Antibody Fv mutants against a DUF3168 domain-containing protein

Target, a DUF3168 domain-containing protein from Pseudomonadota: MSINREAIFIALFDLLKNIDGFVTAERRLRHWNDVPGIEQPYLCLAQGQQSVAQGSPATGVKPKWTLYADIYLYARTTGEQVPSSVLNPLVDAIEAALQPEFPEIEKCQTLNSLVTHCWIDGTIETDEGTLGDQAVAVIPISILVN

Starting antibody Fv, numbered sequentially along each chain: VH: QVQLQESGPGLVKPSETLSLTCTVSGGSILGGFTTDGWIRQPPGKGLEWIGSIFFFGIVHYNPSLKSRVTISVDTSKNQFSLKMNSMTAADTAVYYCARSESDGEEEYSPSGYLYFQYWGQGTLVTVSS VL: QSALTQPPSVSGAPGQRVAISCTGSSADIGAGRNVHWYQQLPRTAPKLLIYGNSDRPSGVPDRFSGSQSGTSASLVITGLQPEDEADYFCQSDKGHHKYAVFGTGTKVTVL

A model of the two together, with the target as the first chain:
Amino acid sequence: MSINREAIFIALFDLLKNIDGFVTAERRLRHWNDVPGIEQPYLCLAQGQQSVAQGSPATGVKPKWTLYADIYLYARTTGEQVPSSVLNPLVDAIEAALQPEFPEIEKCQTLNSLVTHCWIDGTIETDEGTLGDQAVAVIPISILVN
Amino acid sequence: QVQLQESGPGLVKPSETLSLTCTVSGGSILGGFTTDGWIRQPPGKGLEWIGSIFFFGIVHYNPSLKSRVTISVDTSKNQFSLKMNSMTAADTAVYYCARSESDGEEEYSPSGYLYFQYWGQGTLVTVSS
Amino acid sequence: QSALTQPPSVSGAPGQRVAISCTGSSADIGAGRNVHWYQQLPRTAPKLLIYGNSDRPSGVPDRFSGSQSGTSASLVITGLQPEDEADYFCQSDKGHHKYAVFGTGTKVTVL
């Protein structure tokens, strides 16, 4: 069975690009040196690896695909701001955008019924000091396809 | 074009800290989509990844070594460094610095495709009294 | 943590075909285009031979090929030549491409 990867990533990106608080949203990652402060807070949905758990032809169990992505977050800080205090509201906004519209009814973010579940999966990484006034977060995303 | 050169002591006493530096020429550290790291090889044995620093400043370490390893950068000298505490004879190895570059061929995934295109010549570190 | 498993050695006569297996868990292999291969000639640094399961960098002859199926990857050398006598390592990247794990290594001997 063929999956429509582009439709899935379009749907995910549409959720992310509508988040208040981001000036720029892209699907092609720019280096943080190339994103000026006037274009930040910056979000990029970068597509990652894909894995498949093969089904069983003997039992008719279909292959299950998992798609991976990372959300890159760039935000500039002033000399008095703690980098995490700038990043945390943006991370919270991304987590909120991934909630289903009606959480009492839907337990999973299905990207308008394109996937089984889309969620933050793993460790959110931040850099607070290496890049000067540039704060960065990387948010790992997993997508379990139907 | 990119060249990597390890420098540091060839002999370290047991329980002391190893400090190695890699000087990068023909490219900049953190200034492009790059991941720079350290890999070691005990004599006659296989390769072991130690850790890498990614272009956005975050460092990832081999979980088995993480408690005693620090990787850092000095962008003004275009160098990155390895410190490894509590050295033992088991840490005797050739230490390589290496660079992984993502140029966005099929897709831009700066954290994907961690494979090393550029390697230093390696430096032997012997742990002996 | 655990190294990927490779046979310790393989051998072949000039002109023959040899294959090197690389096996791991589903977290190590099968998570996309995440298996890479290196050739290490005696007393030299490793050299990237195959990346993304099957892609060859510029300058690597097409007699080297890579593939992946299930939790196993394979490097195949056809038309074996004396200069191919070296150690060969597979490597996976994992954890959203943030960690590298090397295989145990395979010595190729040309008879």

All structures and binding outcomes described here were computed, and none was measured.

Mutant 1. Changing heavy-chain leucine 30 to isoleucine, tyrosine 108 to tryptophan and proline 110 to phenylalanine was predicted to impair binding severely. In the parent sequence, the Leu30 backbone hydrogen-bonded to target His31, Tyr108 lay against target Leu29, and Pro110 had no stable contact. The mutant could not be placed reliably, and no single edit could be blamed.

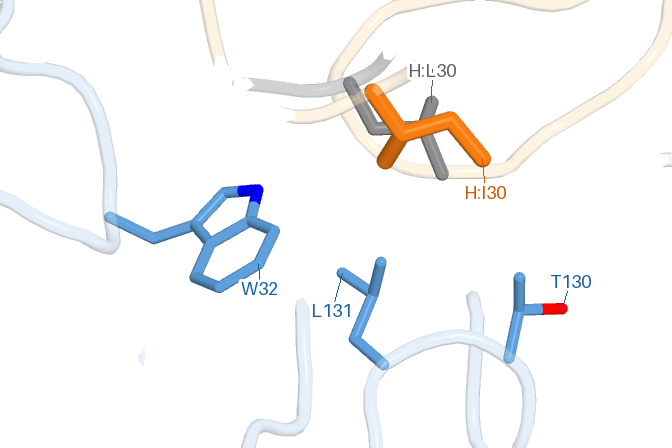
Heavy-chain leucine 30 to isoleucine near target Trp32, Thr130 and Leu131, with the old side chain gray, the new one orange and target residues blue. Only one of the repeated predictions is pictured each time, with dashes for its possible hydrogen bonds; the text goes by what most predictions agree on, which may be fewer bonds.

Mutant 2. Heavy-chain phenylalanine 33 to leucine, tyrosine 108 to threonine and serine 109 to threonine together gave a large predicted impairment of binding. Phe33, in CDR-H1, had rested on the target loop formed by Leu29, Arg30 and His31, whereas Ser109 had no consistent partner. Removing both aromatic rings beside target Leu29 may explain why no clear pose emerged.

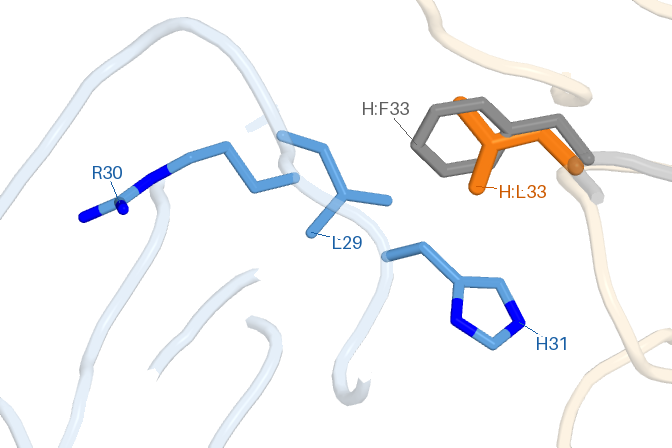
Heavy-chain phenylalanine 33 to leucine, with target Leu29, Arg30 and His31.

Mutant 3. On its own, heavy-chain phenylalanine 33 to leucine was also predicted to impair binding greatly. The pose was again uncertain. Leucine is hydrophobic but lacks a flat ring, suggesting that target Leu29, Arg30 and His31 required a particular shape as well as a nonpolar surface.

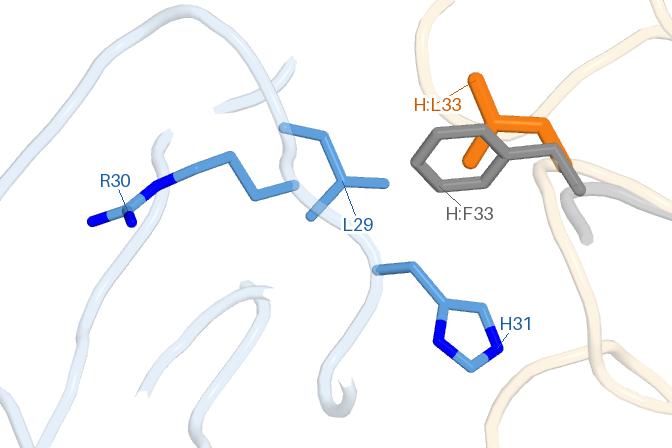
Heavy-chain phenylalanine 33 to leucine alone, beside target Leu29, Arg30 and His31.

Mutant 4. Heavy-chain leucine 30 to proline sharply impaired predicted binding. No dependable pose remained. Proline lacks an amide hydrogen and restricts the backbone, so it may have disturbed the CDR-H1 conformation that let Leu30 hydrogen-bond to target His31.

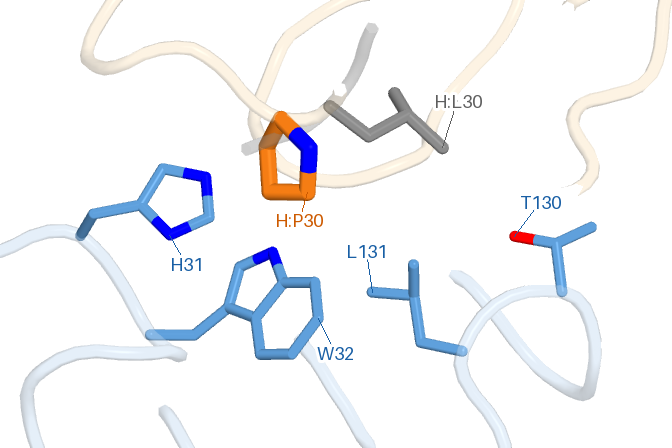
Heavy-chain leucine 30 to proline, with target His31, Trp32, Thr130 and Leu131.

Mutant 5. Heavy-chain phenylalanine 33 to tryptophan, paired with light-chain alanine 31 to serine, was predicted to impair binding. Ala31 had only grazed target Gln49, Gln50 and Ser51. The larger indole may have fitted poorly against target Leu29 to His31, but the pose was unresolved and the edits were not separated.

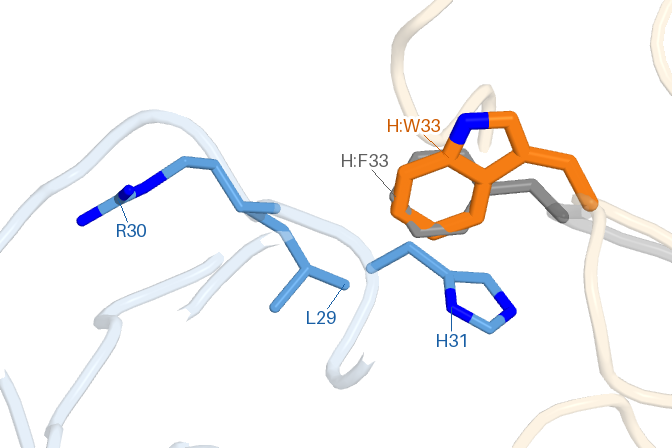
Heavy-chain phenylalanine 33 to tryptophan, with target Leu29, Arg30 and His31.

Mutant 6. With heavy-chain phenylalanine 33 to valine, heavy-chain phenylalanine 56 to glycine and light-chain glycine 30 to arginine, predicted binding was heavily impaired. Phe56 had covered target Tyr72 and Val138, while Gly30 had only brushed target Ser51. The loss of nonpolar packing in both CDR-H1 and CDR-H2 probably contributed to the lack of a credible pose.

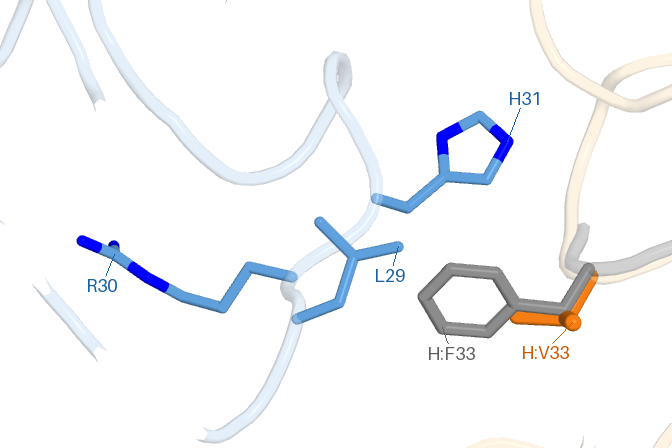
Heavy-chain phenylalanine 33 to valine, laid onto the parent pose, with target Leu29, Arg30 and His31.

Mutant 7. Light-chain alanine 31 to glycine and glycine 95 to arginine were together predicted to improve binding. Gly31 stayed at the fringe, near target Gln50 and Ser51. Position 95, previously without a steady partner, now lay against target Tyr68, an aromatic surface suited to arginine's long, flat-ended side chain. Heavy-chain Glu105 gained a salt bridge to target Arg28, and heavy-chain Tyr108 shifted from target Leu29 to Gln47. Neither edit was tested alone, and both entered the parent sequence.

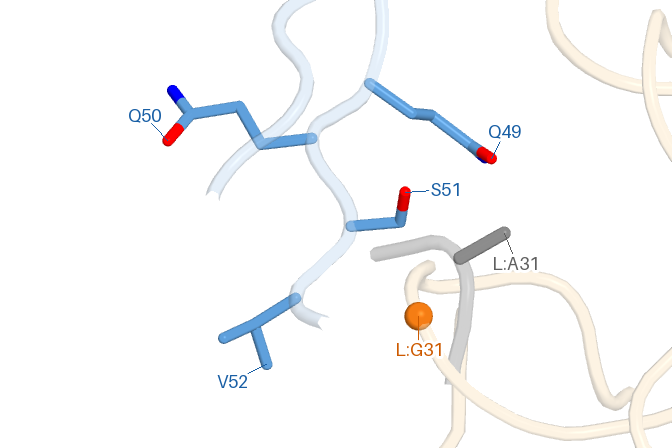
Light-chain alanine 31 to glycine, with target Gln49, Gln50, Ser51 and Val52.

Mutant 8. Heavy-chain glycine 31 to histidine, phenylalanine 33 to tyrosine and glycine 112 to leucine impaired predicted binding. The new histidine turned a marginal contact with target Asn33 into a hydrogen bond. Tyr33 stayed on target Leu29 and His31 and hydrogen-bonded to the latter's backbone, but lost the packing against Arg30. Leu112, like the glycine, found no stable partner, and heavy-chain Phe56 gained contact with target Glu125. These contacts did not clearly explain the decline.

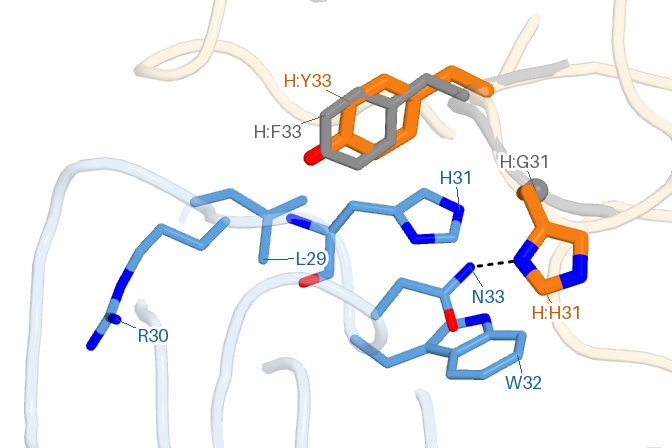
Heavy-chain phenylalanine 33 to tyrosine and glycine 31 to histidine, with target Leu29, Arg30, His31, Trp32 and Asn33.

Mutant 9. Combining heavy-chain phenylalanine 33 to valine, heavy-chain phenylalanine 55 to tyrosine and light-chain asparagine 34 to serine was predicted to impair binding greatly. Phe55 had lain against target His31 and Trp32, with a backbone hydrogen bond to Trp32, while Asn34 had scarcely reached target Gln49. The pose became uncertain, but losing the Phe33 ring could have sufficed, so little was learned about the other edits.

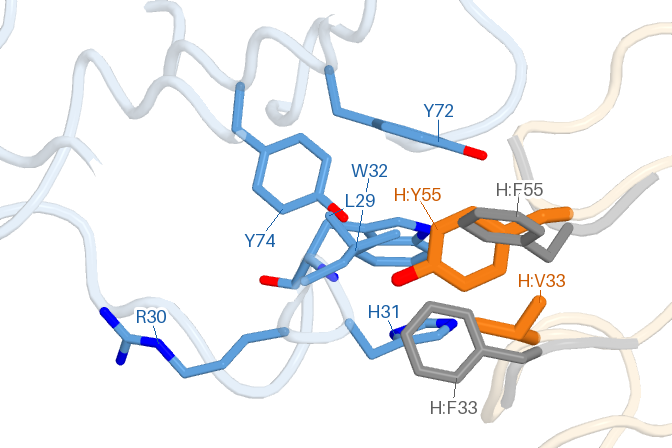
Heavy-chain phenylalanine 55 to tyrosine and phenylalanine 33 to valine, laid onto the parent pose, with target Leu29, Arg30, His31, Trp32, Tyr72 and Tyr74.

Mutant 10. Heavy-chain phenylalanine 33 to threonine with glycine 104 to arginine caused a severe predicted impairment of binding. No reliable pose was found. Small, polar threonine was unlikely to replace the ring's packing. Gly104 had been just within reach of target Arg28, so an arginine there may also have met charge repulsion.

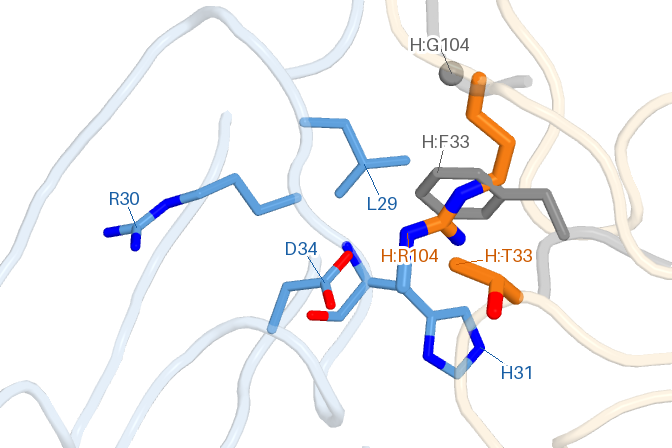
Heavy-chain phenylalanine 33 to threonine and glycine 104 to arginine, with target Leu29, Arg30, His31 and Asp34.

Mutant 11. The single edit of heavy-chain serine 111 to phenylalanine was predicted to impair binding drastically. Ser111, in CDR-H3, had hydrogen-bonded to Asp70 and Tyr72 on a target strand, also engaging Tyr72 through its backbone. Phenylalanine removed the hydroxyl and probably crowded this polar site, and the mutant had no settled pose.

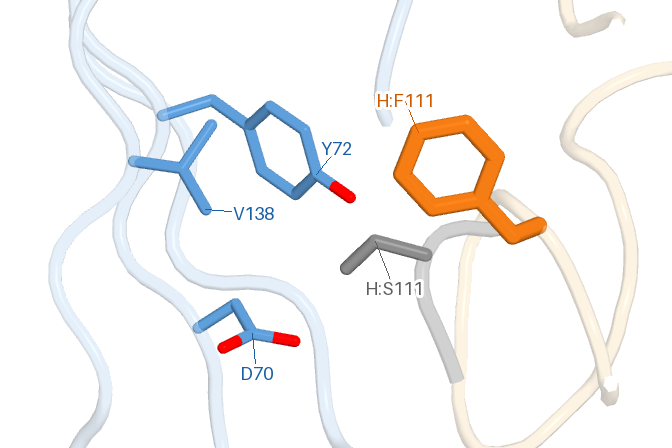
Heavy-chain serine 111 to phenylalanine, laid onto the parent pose, with target Asp70, Tyr72 and Val138.

Mutant 12. After heavy-chain phenylalanine 55 to leucine, glutamate 107 to aspartate and tyrosine 108 to isoleucine, predicted binding was strongly impaired. The pose could not be resolved. The edits removed the Phe55 ring from target His31 and Trp32 and the Tyr108 ring from target Gln47 and Gly48. These losses seemed likelier causes than shortening Glu107, which had hardly contacted target Gln47.

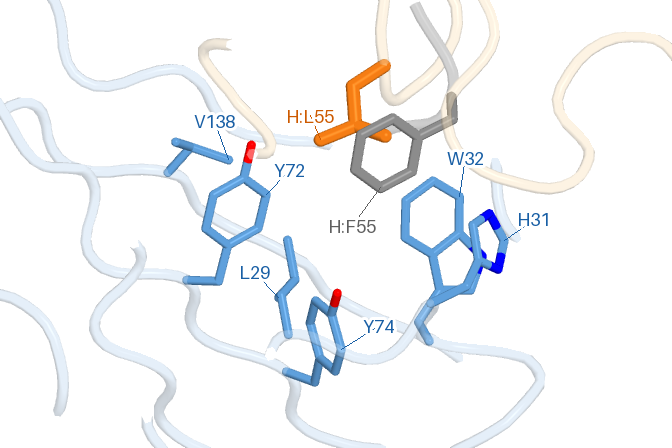
Heavy-chain phenylalanine 55 to leucine, with target Leu29, His31, Trp32, Tyr72, Tyr74 and Val138.

Mutant 13. Heavy-chain glycine 112 to aspartate was predicted to improve binding. Where glycine had made no lasting contact, Asp112 settled against target Gly48 and Gln49 and hydrogen-bonded to the Gln49 backbone. Heavy-chain Gly57 and light-chain Arg33 gained backbone hydrogen bonds to target Thr130 and Gln49, respectively. A short polar group apparently suited this strand, where leucine had found no partner, despite the like charge of nearby target Asp70. The edit joined the parent sequence.

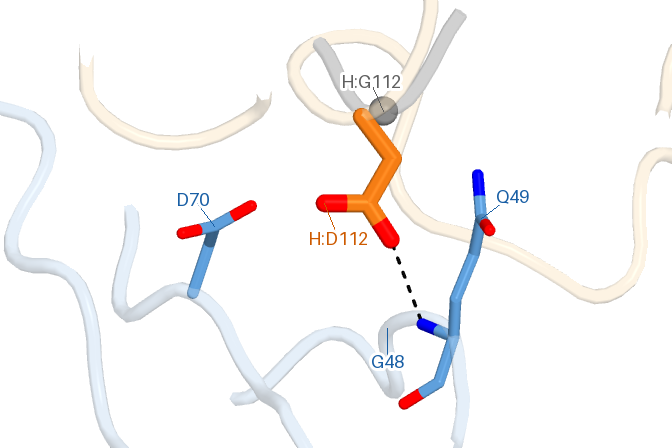
Heavy-chain glycine 112 to aspartate, with target Gly48, Gln49 and Asp70.

Mutant 14. Heavy-chain phenylalanine 54 to leucine, glutamate 106 to serine and tyrosine 113 to asparagine jointly improved predicted binding. Position 54 had no stable target contact before or after. Ser106, unlike the glutamate, formed a backbone-to-backbone hydrogen bond with target Leu29, and Asn113 hydrogen-bonded to target Gln49, which the tyrosine had only skimmed. Light-chain His96 gained packing and a hydrogen bond with target Asp70, and light-chain Lys98 bonded to target Thr123. Heavy-chain Gly57 lost its bond to target Thr130, and heavy-chain Ile58 left target Thr126 and Asp127. Smaller polar residues may have seated CDR-H3 better, though no edit was isolated. All three were carried forward.

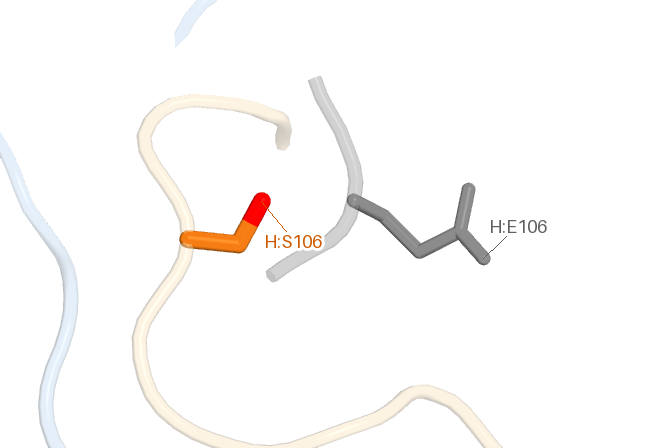
Heavy-chain glutamate 106 to serine, with the old binder laid onto the new pose and no target residue close enough to draw.

Mutant 15. Heavy-chain phenylalanine 33 to alanine was predicted to impair binding profoundly. A methyl group presumably could not span target Leu29, Arg30 and His31, and the contacts gained elsewhere did not preserve a clear pose.

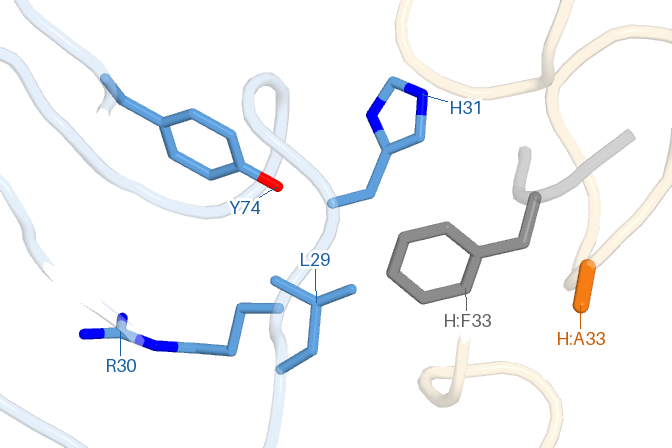
Heavy-chain phenylalanine 33 to alanine, with target Leu29, Arg30, His31 and Tyr74.

Mutant 16. Heavy-chain glutamate 107 to proline, with light-chain glycine 31 to arginine and glycine 32 to lysine, was predicted to impair binding. Pro107 lost the backbone pairing with target Gln47, Lys32 lost the glycine's backbone bond to target Gln49, and Arg31 remained peripheral. Heavy-chain Ser106 also lost its bond to target Leu29, and heavy-chain Glu105 traded packing on target Arg30 for a backbone bond to Arg28. New contacts of heavy-chain Ile58 with target Thr126 and light-chain Arg95 with target Pro140 apparently did not offset the lost hydrogen bonds.

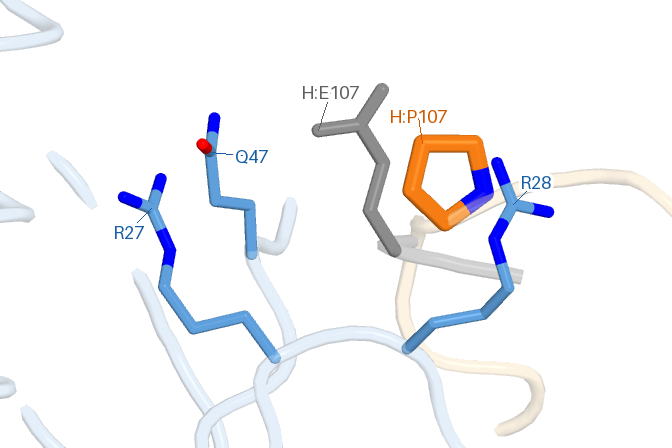
Heavy-chain glutamate 107 to proline, with target Arg27, Arg28 and Gln47.

Mutant 14 was the best design, carrying light-chain Gly31 and Arg95 and heavy-chain Leu54, Ser106, Asp112 and Asn113. It was predicted to bind far better than the starting antibody, with moderate confidence in the modelled interface.

Final sequence: VH: QVQLQESGPGLVKPSETLSLTCTVSGGSILGGFTTDGWIRQPPGKGLEWIGSILFFGIVHYNPSLKSRVTISVDTSKNQFSLKMNSMTAADTAVYYCARSESDGESEYSPSDNLYFQYWGQGTLVTVSS VL: QSALTQPPSVSGAPGQRVAISCTGSSADIGGGRNVHWYQQLPRTAPKLLIYGNSDRPSGVPDRFSGSQSGTSASLVITGLQPEDEADYFCQSDKRHHKYAVFGTGTKVTVL

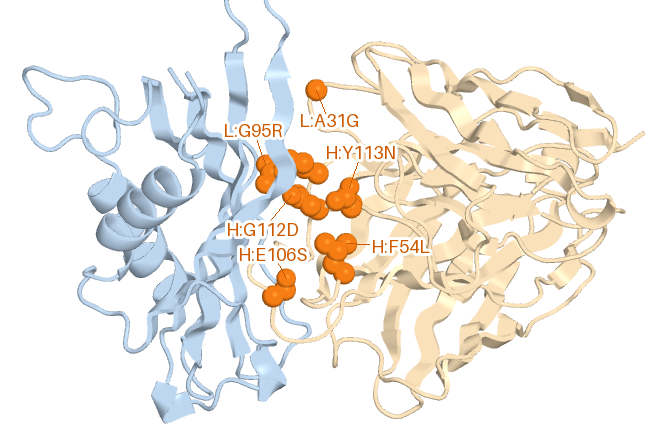
The final complex, with the target pale blue, the binder pale orange and side chains that differ from the start as orange spheres.

The predictions favored aromatic packing around target Leu29 to Trp32. Heavy-chain Phe33 had the strongest support, since every mutant that replaced it fared worse. In the final model, heavy-chain Phe55 lay on target Trp32 and Tyr72, Phe56 on Glu125, Thr126, Val136 and Val138, and Tyr108 on Gln47, although these rings were changed only in combinations.

Along the target strands, the predictions favored small polar side chains in heavy-chain CDR-H3: Ser109 and Ser111 at the target's Asp70 and Tyr72 site, and Asp112 and Asn113 at target Gln49. Light-chain Arg95 and Lys98 supplied salt bridges to target Asp70 and Glu125, respectively, and light-chain His96 also engaged Asp70. The predictions argued against bulk at heavy-chain position 111 and proline at heavy-chain position 30. More tentatively, they disfavored edits that disturbed the backbone hydrogen bonds of heavy-chain Ser106 and Glu107 and light-chain Gly32.